# Nanobody mutations at the CdiI interface

The target was CdiI from Gammaproteobacteria: MKELFEVIFEGVNTSRLFFLLKEIESKSDRIFDFNFSEDFFSSNVNVFSELLIDSFLGFNGDLYFGVSMEGFSVKDGLKLPVVLLRVLKYEGGVDVGLCFYMNDFNSAGKVMLEFQKYMNGISADFGFENFYGGLEPASDQETRFFTNNRLGPLL

The starting nanobody (VHH) was: EVQLVESGGGLVQPGGSLRLSCAASGFIFFAADWSWVRQAPGKGLEWVATIGIIPGEKDYVDSVKGRFTISRDNAKKSLYLQMNSLRAEDTAVYYCAKPHGGKYYFSYRGQGTLVTVSS

Folding the sequences together gives this model.
Amino acid sequence: MKELFEVIFEGVNTSRLFFLLKEIESKSDRIFDFNFSEDFFSSNVNVFSELLIDSFLGFNGDLYFGVSMEGFSVKDGLKLPVVLLRVLKYEGGVDVGLCFYMNDFNSAGKVMLEFQKYMNGISADFGFENFYGGLEPASDQETRFFTNNRLGPLL
Amino acid sequence: EVQLVESGGGLVQPGGSLRLSCAASGFIFFAADWSWVRQAPGKGLEWVATIGIIPGEKDYVDSVKGRFTISRDNAKKSLYLQMNSLRAEDTAVYYCAKPHGGKYYFSYRGQGTLVTVSS
Repeated sequence: MKELFEVIFEGVNTSRLFFLLKEIESKSDRIFDFNFSEDFFSSNVNVFSELLIDSFLGFNGDLYFGVSMEGFSVKDGLKLPVVLLRVLKYEGGVDVGLCFYMNDFNSAGKVMLEFQKYMNGISADFGFENFYGGLEPASDQETRFFTNNRLGPLL
Repeated sequence: EVQLVESGGGLVQPGGSLRLSCAASGFIFFAADWSWVRQAPGKGLEWVATIGIIPGEKDYVDSVKGRFTISRDNAKKSLYLQMNSLRAEDTAVYYCAKPHGGKYYFSYRGQGTLVTVSS
């Protein structure tokens, strides 16, 4: 079975969350299959909207939602067939995660370097506290390919 | 906090069927792989099956292929194991578990549900 990898935007500025999600959505051909942890929004969502994000942020308590993204372009010529996006709100902030499968660690390492470049490149515009990538769950530092601009330990 | 609760175990005759369920909470269920593992009396933990985040991403230990089916319901945050053509060697405590780092050593598992296959 393929390995599950993820990259995380940690501590996302909530005033910029909608724009970050639209930026990420723009790298895919389409989004589909929304999943919600709580009943905070009506179904039949096929794009990110301000109403969805306002409802998410306005809900009192921890929650998440997720969506599948088809044809996600890490960069020109490097496309992932399916990426799962998740948005988690908790009492300390909001995190955005992208989950995807890779066949092997060498291929994953190349993709992780491109994600690192991408995430670093947009960090000034959106203001996250940290960004990192690794084997799911990438929160464990022993399985990371990168943390912010530093590599390791898997690279 | 994270919780996994298994149910559906019981006593069944050889050739019979059971359906195990696992309710998950405190996780982002849809964005993770999920596994069933089992422990027979006096033995170590054996991996049984894993289901991925993409439909059709399923894998089984050879001894259960064609007899067991893993499935998930993301809306109900639930994992299932349909067990058909049960054999005496399937007798075990069954656990749902979350794989760690893509490996089959598991950070979390429930308390288990007992399946006994005997005449």

The site centred on CdiI strands carrying Leu4, Tyr64, Val82, Leu84, Arg86 and Tyr101, a largely hydrophobic surface met by the nanobody's CDR1 and CDR2. CDR3 faced an acidic target loop containing Glu136 and Asp140. Numbering is sequential along each chain and follows no antibody scheme, and all mutations were in the binder.

All structures and effects on binding were computed from a model's assessment of the interface, and none was measured.

## p.Phe30Tyr

Predicted binding was weaker with p.Phe30Tyr than with the starting design. In CDR1, Phe30 had nestled among target Asn35, Tyr64, Phe65, Gly66, Leu84 and Arg86. Tyrosine adds only a hydroxyl, but an enclosed hydroxyl needs both room and a hydrogen-bond partner. It may have lacked either, although the variant could not be placed reliably enough to tell.

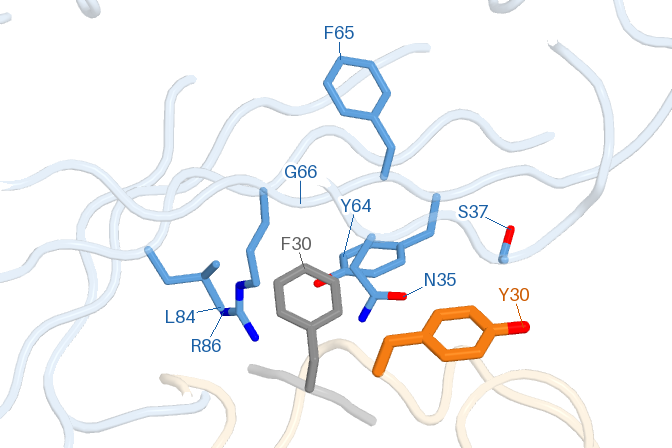
p.Phe30Tyr near target Asn35, Tyr64 and Leu84, with the old side chain gray, the new one orange and target residues blue. Throughout, dashed lines are the polar contacts of just the one model drawn; some don't hold up in repeat predictions, and the text doesn't count them.

## p.Asp33Tyr

The CDR1 mutation p.Asp33Tyr underperformed in silico. Binder Asp33 had rested against target Leu4 and Tyr101 and hydrogen-bonded to the latter. The variant gave no dependable binding geometry, plausibly because a bulky ring could not reproduce a bond made by a short carboxylate.

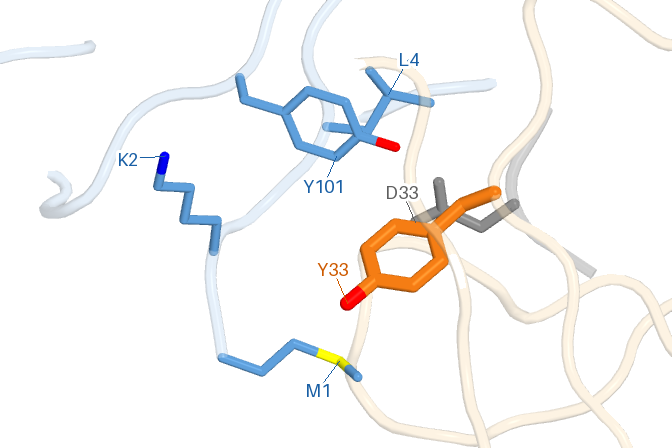
p.Asp33Tyr beside target Met1, Lys2, Leu4 and Tyr101.

## p.Ala31Asp

With p.Ala31Asp, also in CDR1, predicted binding weakened. The alanine had only grazed target Leu4, Leu84, Arg86 and Cys99. Aspartate might in principle pair with that arginine, but no trustworthy complex emerged. The cost of stripping water from a charge among mostly nonpolar neighbours is one possible explanation.

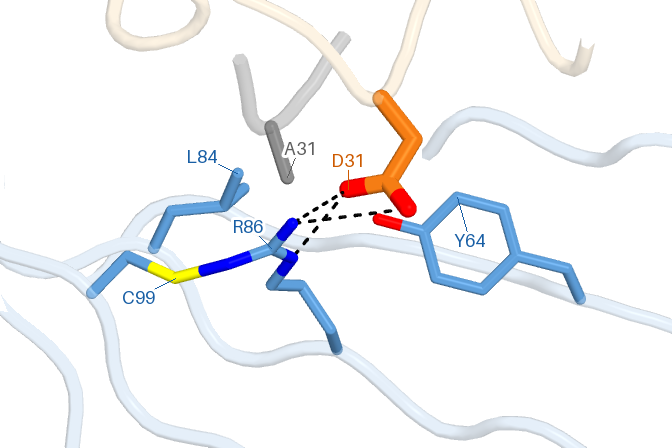
p.Ala31Asp with target Tyr64, Leu84, Arg86 and Cys99.

## p.Ile28Trp

The p.Ile28Trp variant underperformed in silico, so the starting sequence remained the working design. CDR1 Ile28 had lain against target Tyr64, Arg86 and Leu88. The tryptophan's placement was uncertain, but a broad, rigid indole may have been a poor match for a spot occupied by a compact aliphatic group.

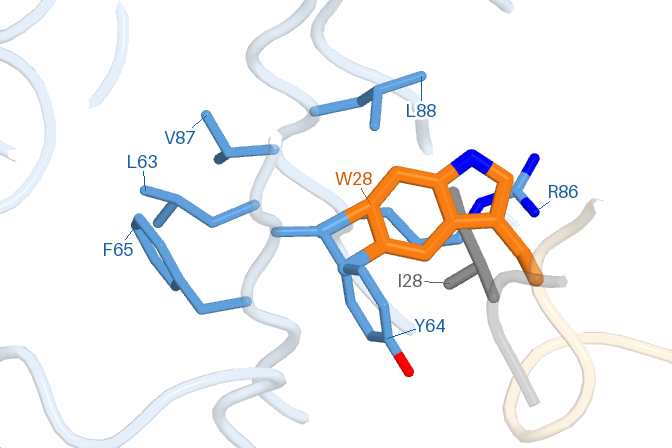
p.Ile28Trp near target Tyr64, Arg86 and Leu88.

## p.Gly102Leu

Predicted binding grew stronger with p.Gly102Leu, which entered the working design. In CDR3, Gly102 had made only glancing contact with target Glu3 and Glu136, whereas leucine reached target Glu142 and Thr143. Even polar residues have carbon atoms for a leucine to lean on.

Nearby, binder Lys103 gained packing and a salt bridge with target Glu3, and binder Tyr105 gained a hydrogen bond to target Glu142. The benefit may therefore have been spread along the loop.

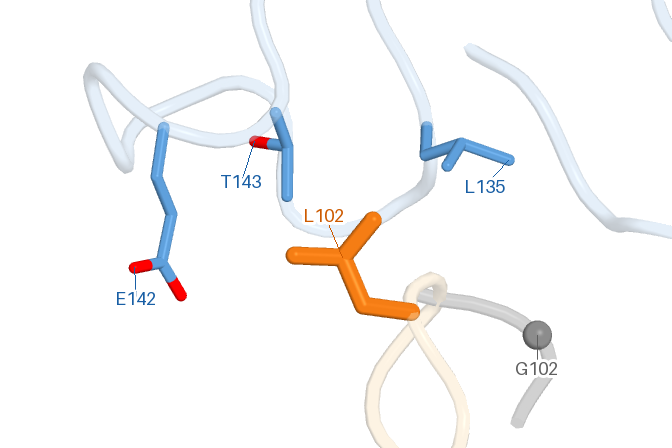
p.Gly102Leu near target Leu135, Glu142 and Thr143, with the old binder superimposed on the new pose.

## p.Ile54Val

In CDR2, p.Ile54Val made predicted binding much weaker than that of the new working design. Isoleucine had contacted target Val82 and Tyr101, while the valine variant had no convincing docked position. Valine is only one carbon smaller, which suggested that this hydrophobic patch needed a side chain with enough reach.

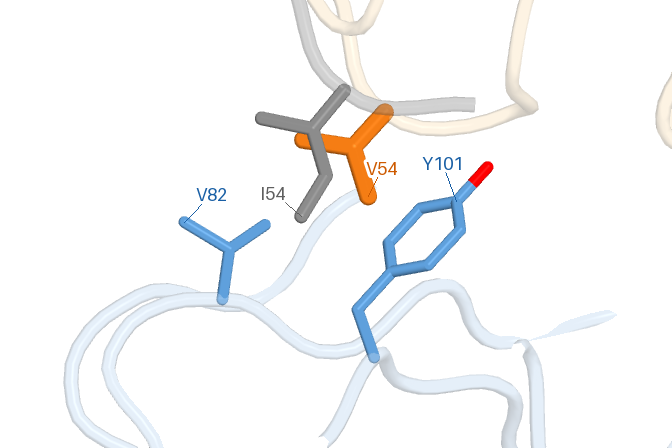
p.Ile54Val opposite target Val82 and Tyr101.

## p.Ile54Phe + p.Glu57Val + p.Leu102Gly

The combination p.Ile54Phe + p.Glu57Val + p.Leu102Gly outperformed the working design by a wide margin in silico. Binder Phe54 kept the contacts with target Val82 and Tyr101 and extended to Val83 and Leu84. Also in CDR2, Glu57 had formed a salt bridge with target Lys2, and the valine replacing it settled against target Tyr101. Restoring binder Gly102 removed the leucine's packing, along with the contacts gained by binder Lys103 and Tyr105.

Fuller hydrophobic coverage by CDR2 probably outweighed those losses, though the contributions of Phe54 and Val57 could not be separated. This variant became the working design, differing from the start only at positions 54 and 57.

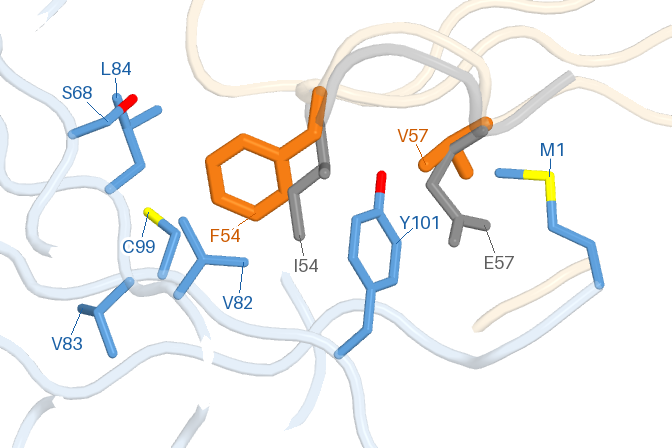
p.Ile54Phe + p.Glu57Val with target Met1, Val82, Val83, Leu84 and Tyr101.

## p.Ile28Leu + p.Ile51Ala + p.Phe54Tyr

Predicted binding was weaker for p.Ile28Leu + p.Ile51Ala + p.Phe54Tyr. Binder Leu28 retained target Tyr64 and Arg86 but lost Leu88, and binder Tyr54 retained target Val82 and Tyr101 but lost Val83 and Leu84. Binder Phe30 also parted from target Phe65.

CDR2 position 51 had no consistent target contact before or after, so any effect there was presumably indirect. Thinner hydrophobic packing fitted the outcome without singling out one mutation.

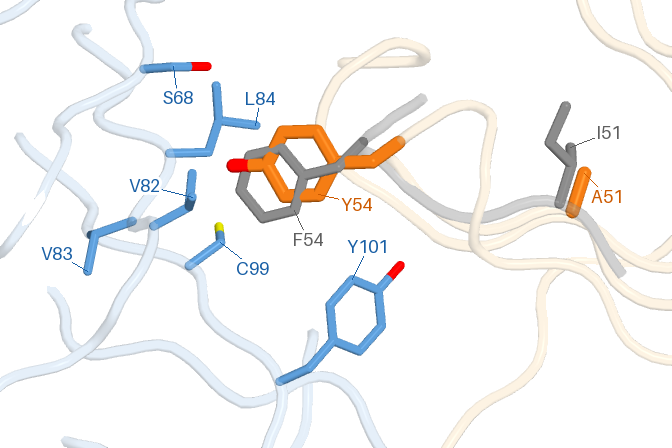
p.Ile51Ala + p.Phe54Tyr shown with target Val82, Val83, Leu84 and Tyr101.

## p.Ala32Lys

The p.Ala32Lys variant outperformed the working design in silico and replaced it. CDR1 Ala32 had scarcely reached target Leu4 and Glu136, whereas the long lysine formed a salt bridge with that glutamate, already the partner of binder Lys98. It also came close to the positive charge of target Arg86, but the attraction apparently outweighed the repulsion.

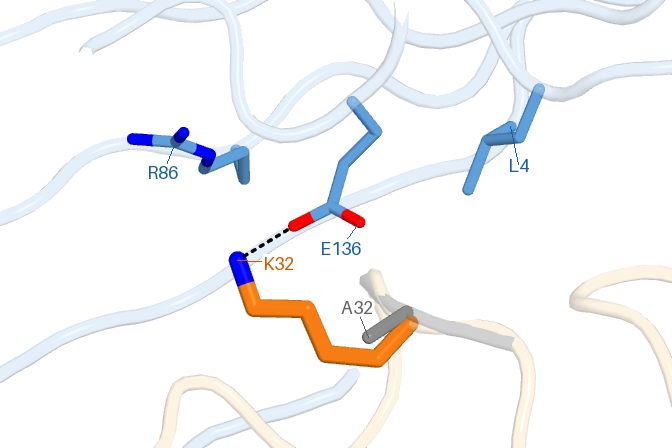
p.Ala32Lys with target Leu4, Arg86 and Glu136.

## p.Phe30Trp + p.His100Arg + p.Gly102Tyr

Together, p.Phe30Trp + p.His100Arg + p.Gly102Tyr gave far weaker predicted binding. Binder Trp30 still met target Tyr64, Phe65 and Gly66 but lost Asn35, Leu84 and Arg86. In CDR3, His100 had lain against target Pro137 and Glu142 and hydrogen-bonded to Asp140 and Glu142. Arginine engaged only target Asp140, through packing and a salt bridge.

Binder Tyr102 traded the glycine's backbone hydrogen bond to target Glu3 for contact with target Phe105 and Leu135. Binder Gly101 lost its backbone bond to target Glu136, and binder Val57 left target Met1. Although binder Lys32 was no longer near target Arg86, the larger side chains together seemed to disturb the fit across the interface.

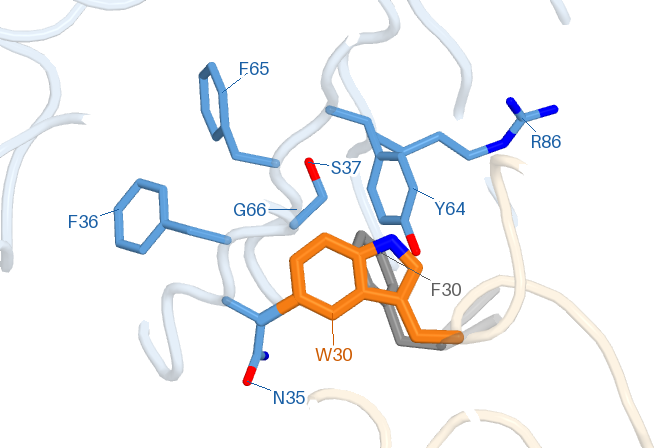
p.Phe30Trp among target Asn35, Tyr64, Phe65, Gly66 and Arg86.

## p.Ile28Tyr + p.Gly52Val + p.His100Lys

The variant p.Ile28Tyr + p.Gly52Val + p.His100Lys underperformed heavily in silico. It replaced the aliphatic side chain at binder position 28 and the hydrogen-bonding ring at 100, and added bulk at CDR2 Gly52, which had just brushed target Met1 and Tyr101. With no reliable model of the complex, the loss could not be assigned to any one change.

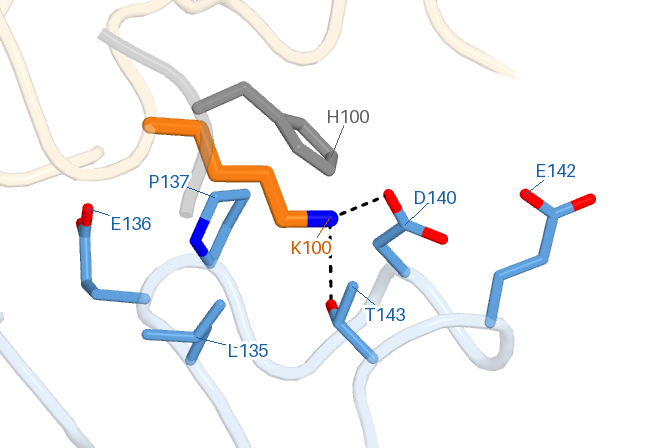
p.His100Lys near target Glu136, Pro137, Asp140 and Glu142.

## p.Asp33Tyr + p.Gly52Ile + p.Ile53Glu

Predicted binding fell steeply with p.Asp33Tyr + p.Gly52Ile + p.Ile53Glu. CDR2 Ile53 had sat among target Leu4, Leu84, Cys99 and Tyr101, with its backbone hydrogen-bonded to that tyrosine. Glutamate would bring a charge into this nonpolar cluster, while the other mutations added bulk around target Tyr101. These reasons remained tentative, since the bound arrangement was unresolved and p.Asp33Tyr had already underperformed alone.

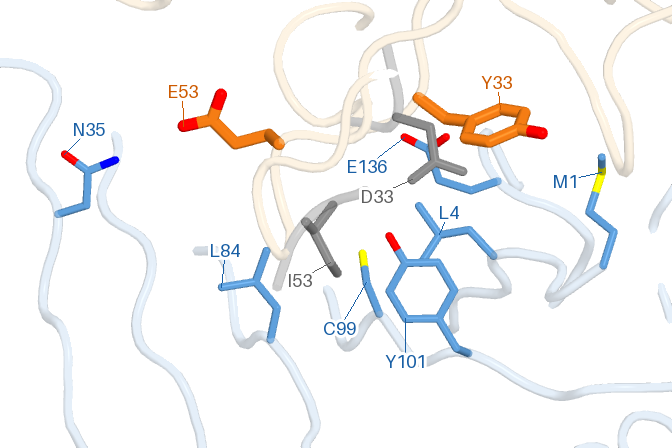
p.Asp33Tyr + p.Ile53Glu with target Leu4, Leu84, Cys99 and Tyr101.

## p.Ile28Arg + p.Asp33Tyr + p.Ile53Val

In silico, p.Ile28Arg + p.Asp33Tyr + p.Ile53Val fell far short of the working design. No credible pose was found, leaving only the old contacts as a guide. Binder Arg28 may have been repelled by target Arg86, binder Tyr33 removed the carboxylate that bonded to target Tyr101, and binder Val53 offered less hydrophobic volume than isoleucine. Any of these could have contributed.

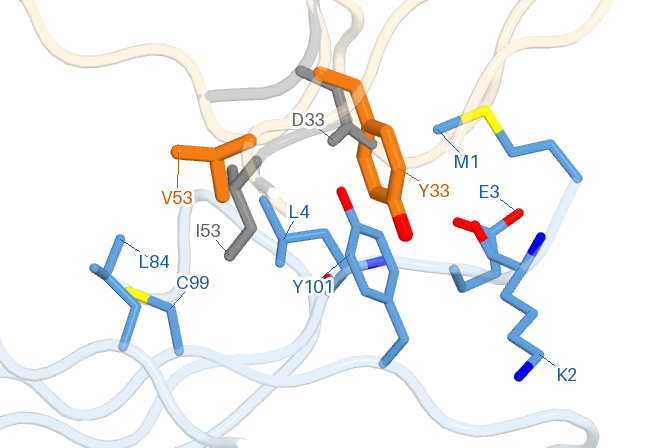
p.Asp33Tyr + p.Ile53Val near target Leu4, Leu84 and Tyr101, with the variant overlaid on the earlier design's pose.

## p.Ala31Ser

Predicted binding was essentially unchanged by p.Ala31Ser, and the working design kept alanine. Where the methyl group had made only light contact, serine hydrogen-bonded to target Arg86, and binder Tyr105 gained a bond to target Glu142. However, binder Phe27 lost its backbone hydrogen bond to target Tyr64, and binder Phe30 lost contact with target Phe65. The gains and losses appeared to cancel.

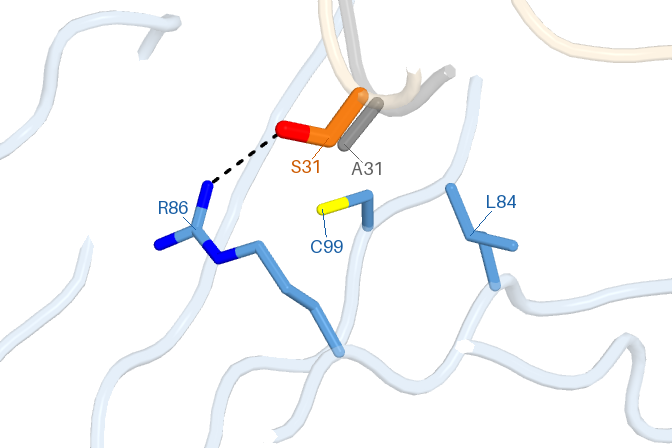
p.Ala31Ser beside target Leu84, Arg86 and Cys99.

## p.His100Lys

On its own, p.His100Lys weakened predicted binding. Lysine formed salt bridges with target Asp140 and Glu142, and binder Lys32 no longer sat close to target Arg86, so charge alone did not explain the result. Histidine had combined hydrogen bonds to those acids with packing against target Pro137 and Glu142. Its ring may have fitted better than a flexible chain, consistent with the earlier arginine also losing the proline contact.

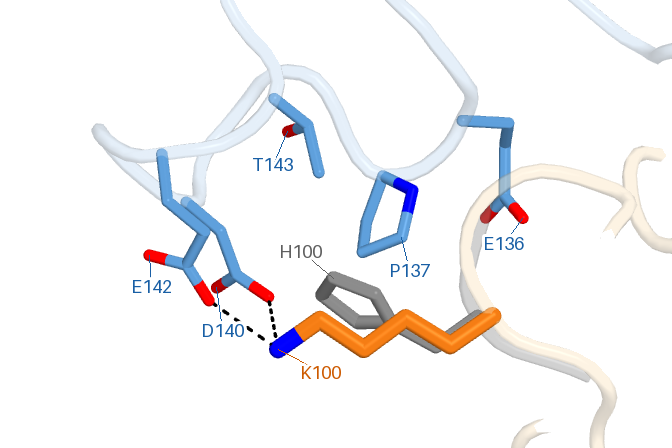
p.His100Lys with target Pro137, Asp140, Glu142 and Thr143.

## p.Ala31Trp

The p.Ala31Trp variant underperformed in silico. Tryptophan made fuller contact than alanine had, lying against target Tyr64 and Arg86, but apparently at its neighbours' expense. Binder Phe27 lost its backbone bond to target Tyr64, while binder Ile28 and Phe30 lost their packing with target Arg86 and Phe65, respectively.

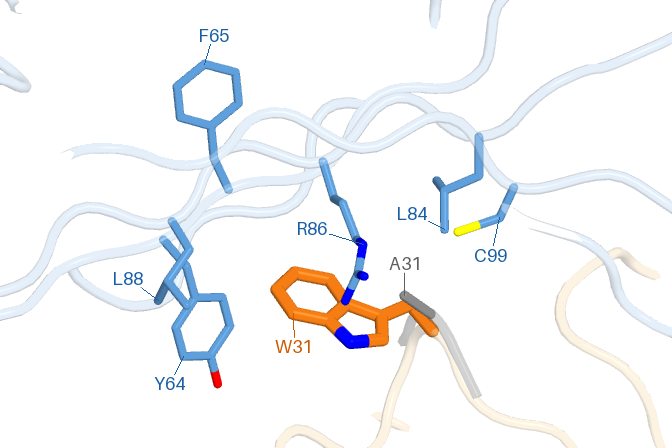
p.Ala31Trp among target Tyr64, Phe65, Leu84 and Arg86.

## p.Gly52Trp

Predicted binding was far weaker with p.Gly52Trp. The glycine had only skimmed target Met1 and Tyr101, and the variant could not be positioned with any certainty. Sparse contact need not mean spare room: tryptophan may have crowded the target or distorted the loop presenting binder Ile53 and Phe54. The combinations with valine or isoleucine here were consistent with that reading.

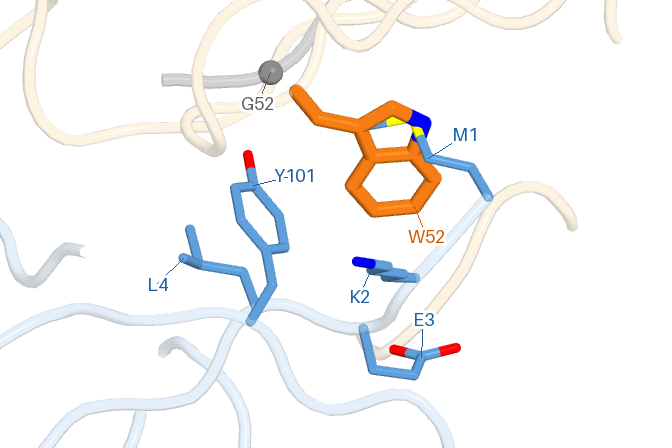
p.Gly52Trp near target Met1, Leu4 and Tyr101, with the variant superimposed on the earlier design's pose.

## The resulting design and what the predictions favored

The best design overall carried p.Ala32Lys + p.Ile54Phe + p.Glu57Val. It far outperformed the start in silico, and its interface was predicted with confidence.

Its sequence was: EVQLVESGGGLVQPGGSLRLSCAASGFIFFAKDWSWVRQAPGKGLEWVATIGIFPGVKDYVDSVKGRFTISRDNAKKSLYLQMNSLRAEDTAVYYCAKPHGGKYYFSYRGQGTLVTVSS

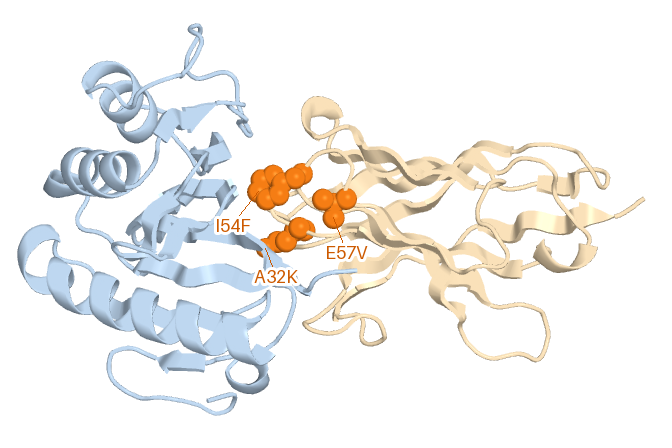
The whole final complex, with CdiI pale blue, the nanobody pale orange and the side chains changed by p.Ala32Lys + p.Ile54Phe + p.Glu57Val as orange spheres.

Over the CdiI strands, the predictions favored closely fitted hydrophobic side chains: Ile28 and Phe30 in CDR1, and Ile53 with the Phe54 and Val57 pair in CDR2. Binder Asp33 added a short hydrogen-bonding group beside target Tyr101. Small residues were preferred between these anchors, with alanine or serine at 31 and glycine at 52.

At the acidic region, the favored design placed binder Lys32 and Lys98 against target Glu136, and binder His100 where it could both pack and hydrogen-bond. Binder Gly101 and Gly102 supplied backbone hydrogen bonds. Leucine at 102 helped the starting sequence but was not tried with the final CDR2.

The predictions argued against extra bulk at binder positions 28, 30, 31, 33 and 52, an acid at 31, a shorter side chain at 54, and trading the histidine at 100 for a flexible positive charge.